# Redesigning a Three-Helix Minibinder Against a Plant ADP-Ribosyl Cyclase

The target is ADP-ribosyl cyclase/cyclic ADP-ribose hydrolase from Rosaceae.

Target sequence: MAVAASSSSGHYYDVFINFRGEDTRKIFVGHLYRALEQKAIHTFIDSEELRKGNDLSKLLKAIDDSRLLIVVFSENYASSTWCLKEIVKILECMDAQNQIVVPVFYQVDPSGIRKLKGSYAEAFAKHEDDSNANKEEVHGWKTTLTRATNLSGWDSRDYN

Starting binder sequence: EEEEEEEEEEDDADVILFQFLSALAKFMKRSRNKKDPKAKIKAILKLFGKGDPEALEAALELLEELLEEEEEEEEEEEEEE

In silico complex, binder last:
């Protein structure tokens, strides 16, 4: 006699996708989302519009509840402090729980992210120049990016 | 047969990647109450992390086999209980 659905309903999402919507939503992330949902995998897509609603606690709870967390790195990912704050939480949850984090490098070089080149250098220059910035937090974002880019992940760049 | 591998307008690697991520998500969902699901797929994740299409396809095949084995175990337990 199993009424398990009502007693174990603490997890609403199977997958959390962290991404910068301007870079990837209509091309890669939208296709990924549909592929997961077609297989009945309940997927949370983080969006910048929902972030404007300032419900950070719901987003952080979704990160905590998900079993697979996909981080889509893109050219301008690091310009979003929201994305950076989320990836810190994602790796903290991975350390504390049996979750899997998979980085996807969408049209970006993982070593360029680790070394903070190009658009990532520009973004961090702005973060470090911000007079209200917490220097330890910004350093933590850099450390977190290095960790995330060393996880087992996928590089979607052209192989030719 | 090689022509199919060279289509540039649709990235076949993305299709296989989505299949792998879907299978991984299903495995993690089914293993929600188990102690150490990462240990079961450590070799699969290492193979996935090589980053080439042949390794991705091999990782997908292994993960799908693992999922099939878990379904067979669940059916046997329900029948005997």
């Amino acid at each position: 006699m199993a009424v398990a659905a009502s007693s174990s309903s603490g997890h609403y999402y199977d997958v959390f996708i962290n991404f910068r919507g301007e870079d990837t939503r209509k091309i890669f992330v939208g296709h990924l989302y549909r592929a997961l949902e077609q297989k009945a995998i309940h997927t949370f897509i983080d969006s910048e519009e929902l972030r404007k609603g300032n419900d950070l606690s719901k987003l952080l709870k979704a990160i905590d509840d998900s079993r697979l967390l996909i981080v889509v790195f893109s050219e301008n990912y690091a310009s979003s402090t929201w994305c950076l704050k989320e990836i810190v939480k994602i790796l903290e949850c991975m350390d504390a729980q049996n979750q899997i984090v998979v980085p996807v490098f969408y049209q970006v070089d993982p070593s360029g992210i680790r070394k903070l080149k190009g658009s990532y250098a520009e973004a961090f220059a702005k973060h470090e120049d911000d007079s209200n910035a917490n220097k330890e937090e910004v350093h933590g974002w850099k450390t977190t990016l290095t960790r995330a880019t060393n996880l087992s992940g996928w590089d979607s760049r052209d192989y030719n | 047969e090689e022509e199919e591998e060279e289509e540039e307008e649709e990235d076949d690697a993305d299709v296989i990647l989505f299949q792998f991520l879907s299978a991984l998500a299903k495995f993690m969902k089914r293993s929600r109450n188990k102690k150490d699901p990462k240990a079961k797929i450590k070799a699969i994740l290492k193979l996935f992390g090589k980053g080439d299409p042949e390794a991705l396809e091999a990782a997908l095949e292994l993960l799908e086999e693992l999922l099939e084995e878990e379904e067979e175990e669940e059916e046997e337990e329900e029948e005997e209980e």

Structures and outcomes alike are computed: each effect below is a call made from a structure prediction model's view of the interface, with no laboratory measurement behind it.

**1.** For Ile41 to Thr with Asp52 to Asn, predicted binding to the target is steady, and the parent sequence, here the starting design, is kept. Binder Ile41, in helix 2, rests against the target's Ile100; Thr41 makes only faint contact there. Asp52, in the loop before helix 3, moves from grazing the target's Trp154 to grazing its Tyr159. Leu45 of the binder now reaches Ile100, which may make up for the smaller, more polar Thr.

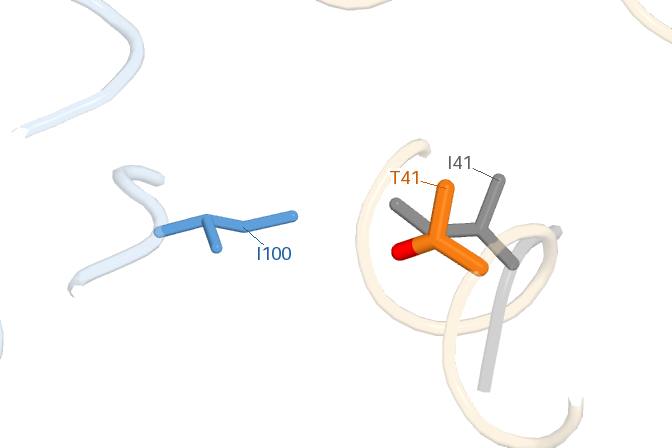
Ile41 to Thr in the binder, near the target's Ile100, with the old side chain gray, the new one orange and the target's residue blue. The close-ups each come from a single predicted structure, whose polar contacts are dashed; the description keeps to bonds found in a majority of the models.

**2.** Expected binding for Met28 to Ser with Pro53 to Thr: likely equal to that of the parent sequence, which stays in place. Met28, late in helix 1, covers the target's Arg67 and Ile100, and its backbone hydrogen-bonds to Arg67. Ser28 keeps only the packing against Arg67. Pro53, at helix 3, gives up its contact with the target's Tyr159. Binder Phe27 now meets Ile100, and binder Asp14 hydrogen-bonds to Tyr159; these gains may offset the losses.

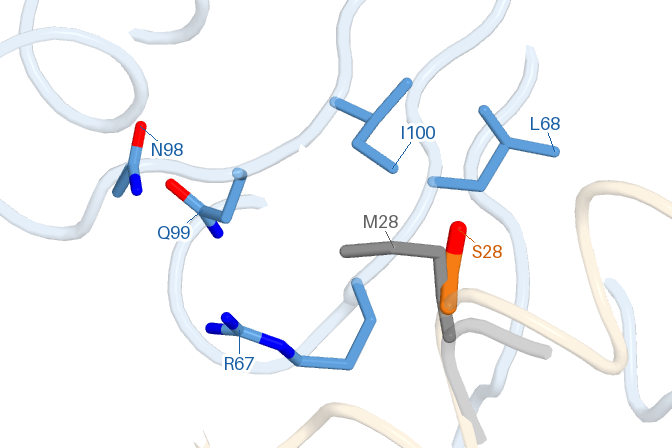
Met28 to Ser in the binder, with the target's Arg67, Leu68, Asn98, Gln99 and Ile100.

**3.** Per the model, Leu21 to Arg, Lys29 to Arg and Lys35 to Arg together probably impair recognition of the target, and by a large margin; the parent sequence stays. In the parent, Leu21 of helix 1 sits against the target's Leu32 and Ile70, Lys29 forms a salt bridge with the target's Asp14, and Lys35, in a loop, has no steady contact. The variant has no reliable predicted placement, so its new contacts cannot be read. A likely problem is the charge of Arg21 facing two greasy residues, though the three changes are not separated.

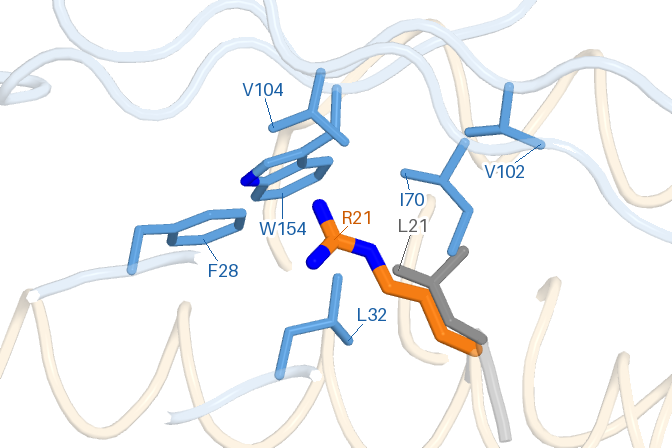
Leu21 to Arg, the variant laid onto the earlier design's pose, with the target's Phe28, Leu32, Ile70, Val102, Val104 and Trp154.

**4.** By the model's reckoning, the variant with Leu24 to Ile and Pro53 to Gln is about as good a binder as the parent sequence, which is retained. Leu24, in helix 1, lies against the target's Leu68 and Ile100; Ile24 holds on to Leu68 alone. Gln53 loses Pro53's contact with the target's Tyr159. Ile is as greasy as Leu, which probably explains why position 24 tolerates it.

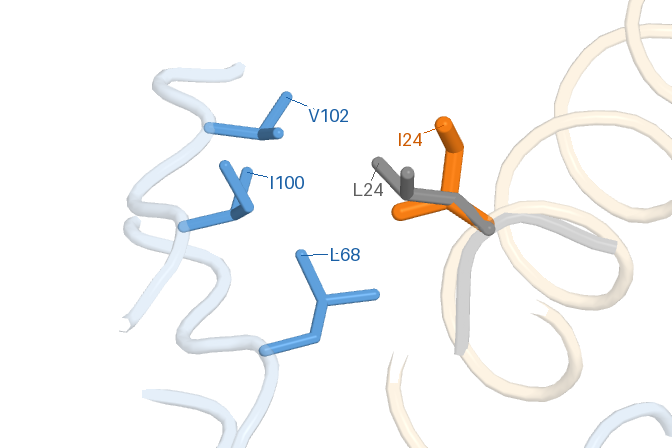
Leu24 to Ile in the binder, with the target's Leu68, Ile100 and Val102.

**5.** [Computed] Phe18 to Met and Leu21 to Phe in the binder: leave predicted binding to the target about as it is, so the parent sequence stands. Both positions are in helix 1. Phe18 touches the target's Phe28, His31 and Leu32; Met18 keeps the last two. Phe21 retains Leu32 and Ile70 and extends to Val102 and Val104. Elsewhere, binder Ala13 gains Trp154 and Leu56 gains Tyr159. Both new side chains are nonpolar, which plausibly suits this greasy surface.

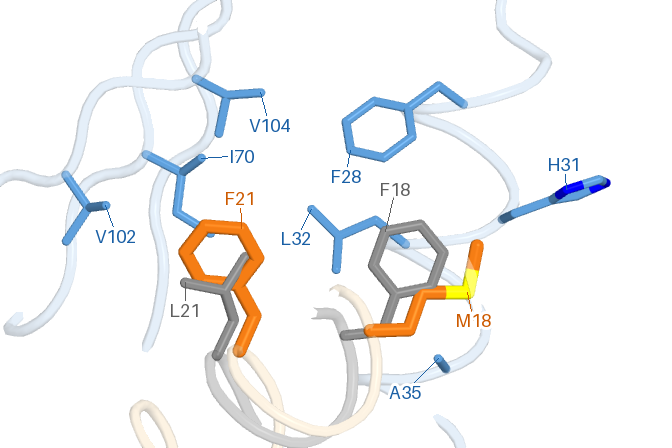
Leu21 to Phe and Phe18 to Met in the binder, with the target's Phe28, His31, Leu32, Ala35, Ile70, Val102 and Val104.

**6.** For Ala25 to Tyr, Met28 to Gln and Lys35 to Gln, predicted binding to the target is lower, and the parent sequence is kept. Ala25, in helix 1, rests on the target's Ile41. Tyr25 touches far more, namely Asp14, Val15, Ile41, Arg67 and Leu68, with a hydrogen bond to Asp14. Gln28 stays on Arg67 and Ile100 and hydrogen-bonds to the backbone of Asn98, while position 35 remains out of contact. Yet the whole pose shifts, and binder Lys29 loses its salt bridge with Asp14. Tyr's bulk may force that shift, but the changes came together.

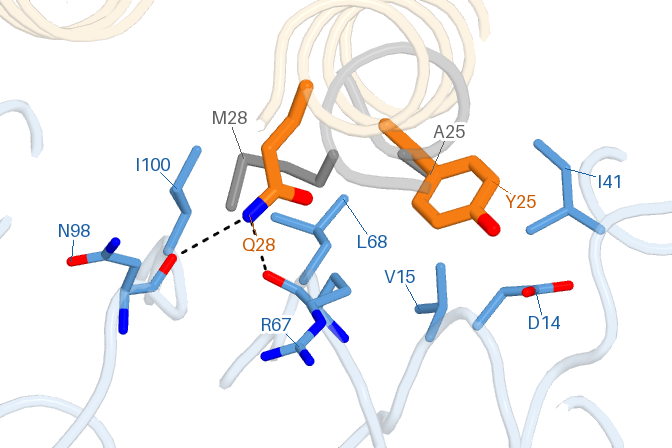
Ala25 to Tyr and Met28 to Gln in the binder, with the target's Asp14, Val15, Ile41, Arg67, Leu68, Asn98 and Ile100.

**7.** Expected binding for Leu24 to Gln with Arg32 to Phe: likely much worse than that of the parent sequence, which remains. Leu24 contacts the target's Leu68 and Ile100. Arg32, in the loop after helix 1, pairs with the target's Asp14 and hydrogen-bonds to the backbone of Asp65, but also lies close to the like-charged Arg67. No trustworthy pose is predicted for the variant. Polar Gln24 against greasy neighbors is a plausible cause; the share owed to Phe32 is unknown.

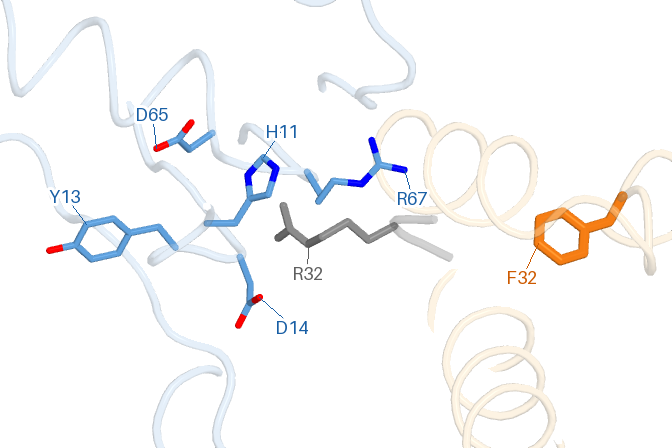
Arg32 to Phe, the variant laid onto the earlier design's pose, with the target's His11, Tyr13, Asp14, Asp65 and Arg67.

**8.** Per the model, Leu17 to Glu and Lys38 to Glu probably impair recognition of the target severely, and the parent sequence stays. Leu17, in helix 1, nestles against the target's Phe28 and Trp154. Lys38, in helix 2, lies along Asn98, Gln99 and Ile100 and hydrogen-bonds to the backbone of Gln99. Again the complex has no dependable predicted pose. Placing a negative charge between two aromatic residues likely hurts at position 17, but this round cannot divide the blame.

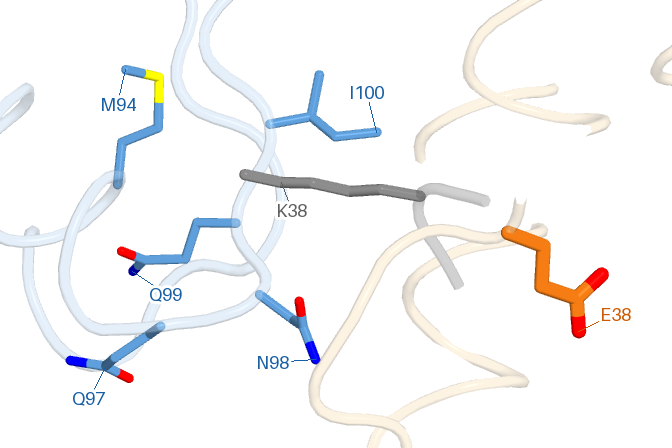
Lys38 to Glu, the variant laid onto the earlier design's pose, with the target's Met94, Gln97, Asn98, Gln99 and Ile100.

**9.** By the model's reckoning, the variant with Arg32 to His, Pro37 to Ala and Asp52 to Asn is roughly as good a binder as the parent sequence, which is kept. His32 loses every steady contact Arg32 had, including the salt bridge with the target's Asp14. Ala37, at the start of helix 2, no longer meets the target's Asn98, and binder Lys38 drops its hydrogen bond to Gln99. Asn52 merely grazes Tyr159. The contacts do not explain why so many losses cost so little.

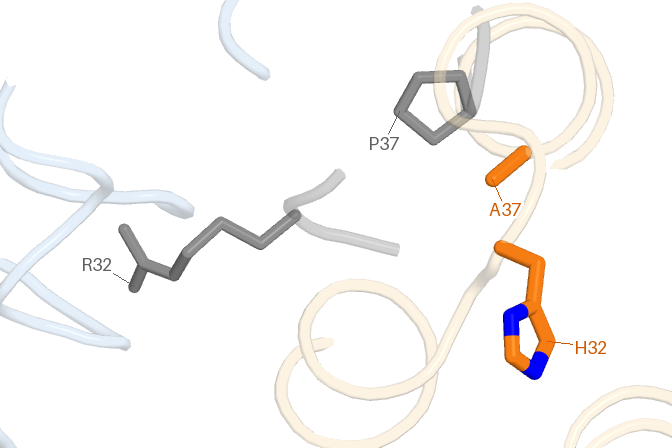
Arg32 to His and Pro37 to Ala, the old binder laid onto the new pose, with no target residue close enough to be drawn.

**10.** [Computed] Ala25 to Ser, Lys35 to Leu and Lys38 to Glu in the binder: weaken predicted binding to the target, so the parent sequence stands. Ser25 still sits on the target's Ile41, and Leu35 finds no steady partner. Glu38 keeps Asn98 but loses Gln99 and Ile100. A polar hydroxyl beside Ile41 may be unfavorable, though the three changes cannot be told apart.

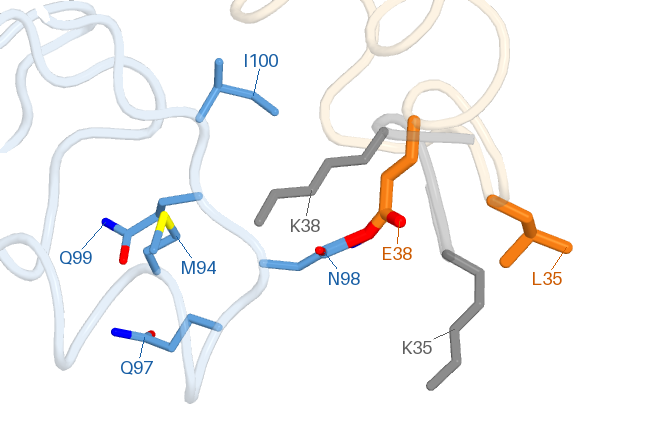
Lys38 to Glu and Lys35 to Leu in the binder, with the target's Met94, Gln97, Asn98, Gln99 and Ile100.

**11.** For Lys29 to Arg with Lys38 to Asn, predicted binding to the target is higher, and this variant becomes the new parent sequence. Arg29, in helix 1, keeps the salt bridge with the target's Asp14 and adds a hydrogen bond to the backbone of Ala40. Asn38 has no steady contact, so everything Lys38 held is gone. Binder Leu45 now meets Ile100, and Leu56 meets Tyr159. The extra hydrogen bond beside a retained charge pair may account for the gain, though the two changes are not isolated.

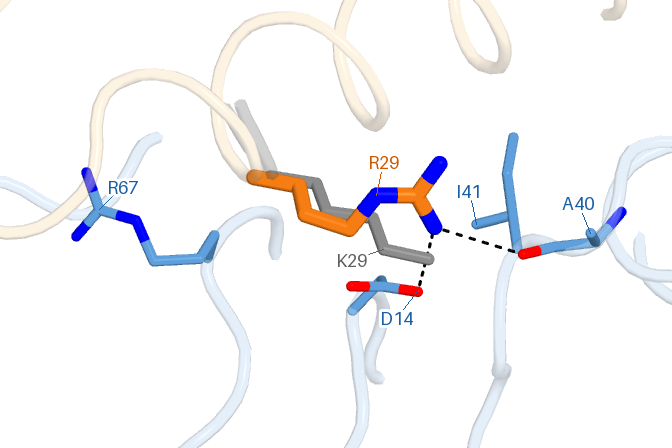
Lys29 to Arg in the binder, with the target's Asp14, Ala40, Ile41 and Arg67.

**12.** Expected binding for Leu45 to Phe, Asp52 to Asn and Leu56 to Thr: likely far worse than that of the parent sequence, which is kept. Phe45, in helix 2, holds the target's Ile100 and adds Val102. Asn52 gains a backbone hydrogen bond to Tyr159, as does binder Gly51. Thr56, in helix 3, trades Leu56's packing on Tyr159 for a hydrogen bond. Contacts on paper look richer, so they do not explain the large drop.

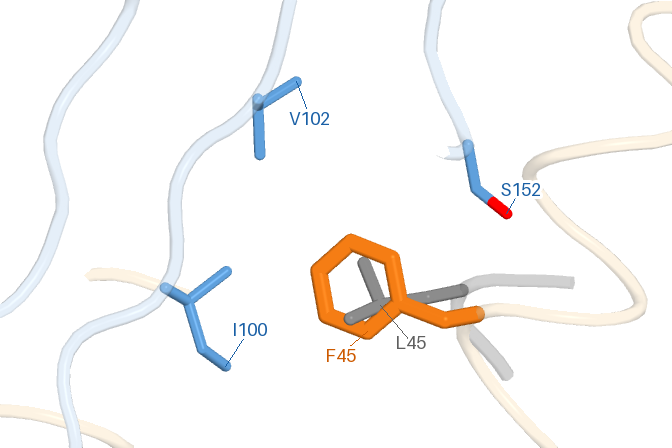
Leu45 to Phe in the binder, with the target's Ile100, Val102 and Ser152.

**13.** Per the model, Leu17 to Val and Leu45 to Glu probably impair recognition of the target by a wide margin; the parent sequence stays. Val17 keeps the target's Trp154 but loses Phe28. Glu45 has only slight contact with Ile100 and Ser152. The pose shifts, and binder Leu56 leaves Tyr159. A shorter side chain at 17 and a charge facing Ile100 are both plausible causes, not separable here.

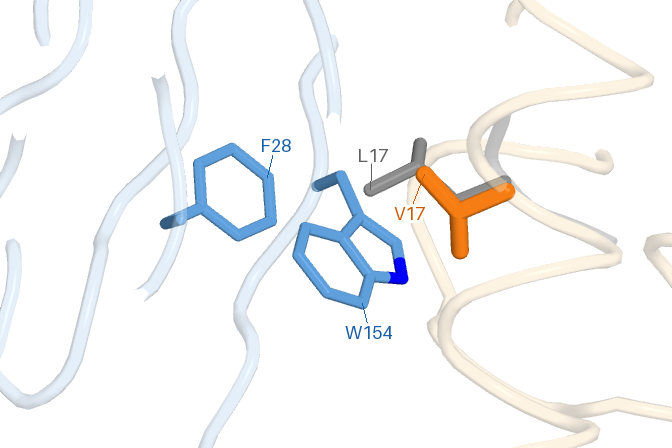
Leu17 to Val in the binder, with the target's Phe28 and Trp154.

**14.** By the model's reckoning, the variant with Ala13 to Tyr and Met28 to Glu is a weaker binder than the parent sequence, which is retained. Tyr13, early in helix 1, stays on the target's Tyr159, as Ala13 did. Glu28 forms a salt bridge with Arg67 and still touches Ile100. Binder Leu56, however, loses Tyr159. The new charge pair evidently does not pay for itself in the prediction, and the contacts do not settle why.

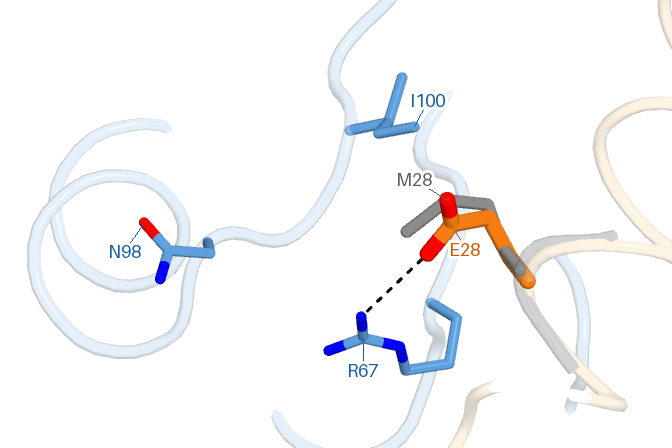
Met28 to Glu in the binder, with the target's Arg67, Asn98 and Ile100.

**15.** [Computed] Glu9 to Asn, Asp14 to Gln and Lys42 to Arg in the binder: strengthen predicted binding to the target, and this variant becomes the parent sequence. Positions 9, near the start of the chain, and 42, in helix 2, have no steady contact before or after. Binder Asp14, in helix 1, only grazes the target's Phe28 and Trp154, whereas Gln14 packs against Phe28. Removing a negative charge beside aromatic residues may help, though the three changes came together.

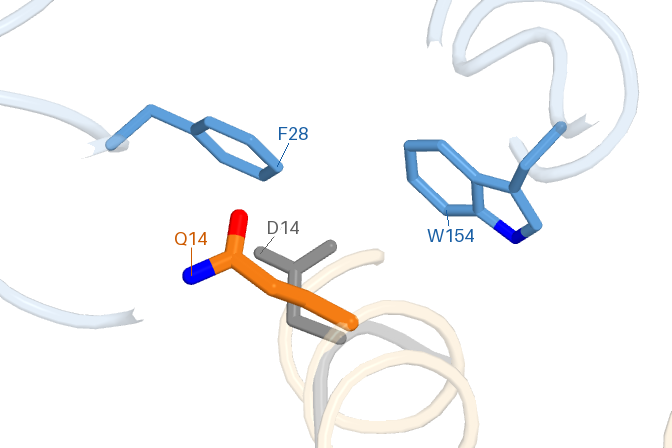
Asp14 to Gln in the binder, with the target's Phe28 and Trp154.

**16.** For Asp12 to Ile with Leu45 to Ile, predicted binding to the target is steady, and the parent sequence is kept. Position 12, in helix 1, has no steady contact either way. Ile45 stays on the target's Ile100 and adds Ser152, while binder Phe48 loses Val102. Swapping one greasy side chain for another of equal size probably changes little at position 45.

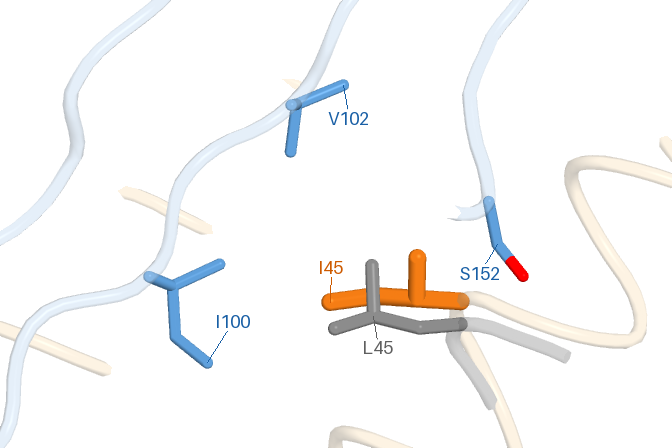
Leu45 to Ile in the binder, with the target's Ile100, Val102 and Ser152.

**17.** Expected binding for Glu10 to Arg, Gly51 to Lys and Pro53 to Leu: likely worse than that of the parent sequence, which remains. Arg10 gives up Glu10's light touch on the target's Tyr159 and Asn160. Lys51, in the loop before helix 3, skims Pro110, Asp155, Asp158 and Tyr159 without a firm hold. Leu53 has a looser contact with Tyr159 than Pro53 did. That loosening may contribute, but no single change can be blamed.

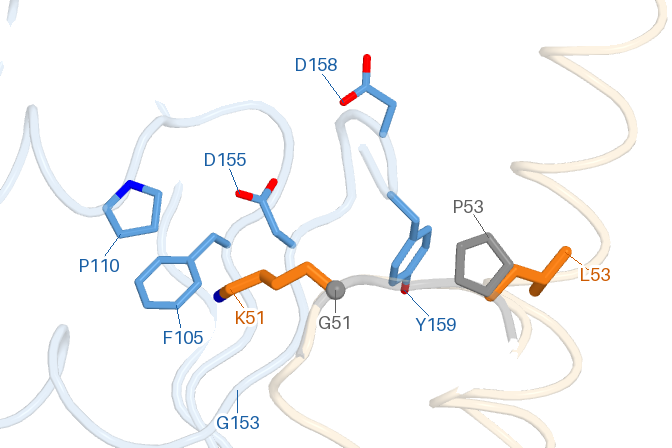
Gly51 to Lys and Pro53 to Leu in the binder, with the target's Phe105, Pro110, Gly153, Asp155, Asp158 and Tyr159.

**18.** Per the model, Leu21 to Ile and Gly51 to Lys probably impair recognition of the target badly, and the parent sequence stays. Ile21 keeps the target's Leu32 and Ile70 and adds Leu36. Lys51 now forms salt bridges with Asp155 and Asp158. Every listed contact is kept or gained, so the contacts do not explain the large loss.

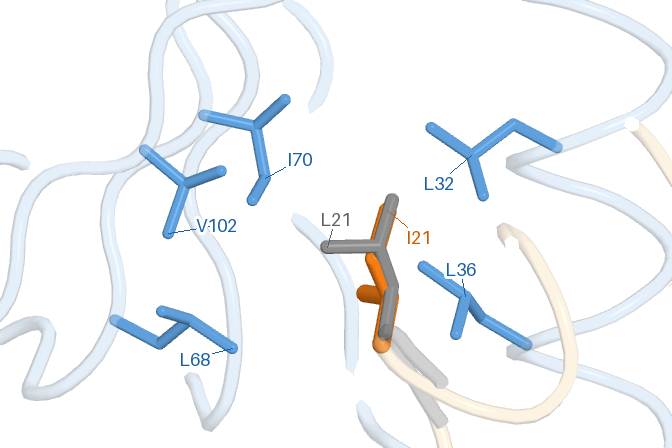
Leu21 to Ile in the binder, with the target's Leu32, Leu36, Leu68, Ile70 and Val102.

The best design overall is the variant from round 15, predicted to bind better than the starting design. It carries Glu9 to Asn, Asp14 to Gln, Lys29 to Arg, Lys38 to Asn and Lys42 to Arg.

Final binder sequence: EEEEEEEENEDDAQVILFQFLSALAKFMRRSRNKKDPNAKIRAILKLFGKGDPEALEAALELLEELLEEEEEEEEEEEEEE

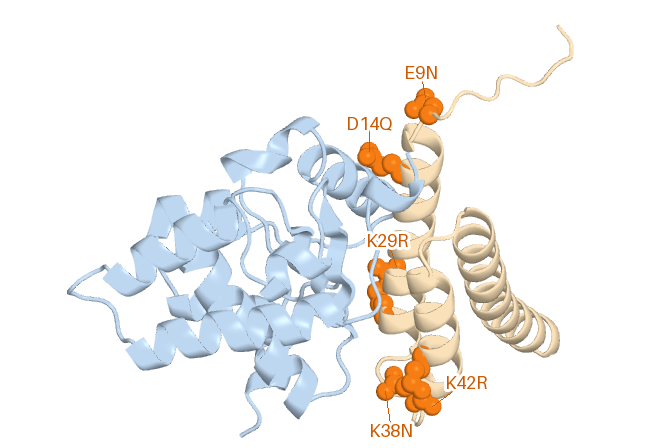
The whole final complex, target pale blue and binder pale orange, with the side chains that differ from the start as orange spheres.

**What this target wants from a binder**

The predictions favor a greasy face on helix 1. Leu17, against the target's Phe28 and Trp154, is the safest to leave alone: both sets that altered it fell far. Positions 18, 21 and 24 want nonpolar side chains. Met18 with Phe21 was tolerated, as was Ile24, while sets with Arg21 or Gln24 failed badly. Ile21 also sat in a failed set, so shape may matter too. At position 25, small Ala is the prudent choice.

Beside this face, a positive charge at position 29 suits the target's Asp14, and Arg appears in the improved design. Met28 tolerates Ser, but sets with Gln or Glu did worse. Gln14 is favored over Asp, with the caveat that it arrived alongside other changes.

On helix 2, position 45 accepts Leu or Ile against Ile100; sets with Phe or Glu fared far worse. Position 38 needs no contact at all, and Asn is preferable to Glu. Near helix 3, Pro53 can become Thr or Gln without predicted cost, while Lys51 appeared only in losing sets despite its acidic neighbors.

The broad caution is that added contacts or salt bridges did not reliably bring a better prediction. Keeping the greasy core and the overall pose intact looks the sounder guide.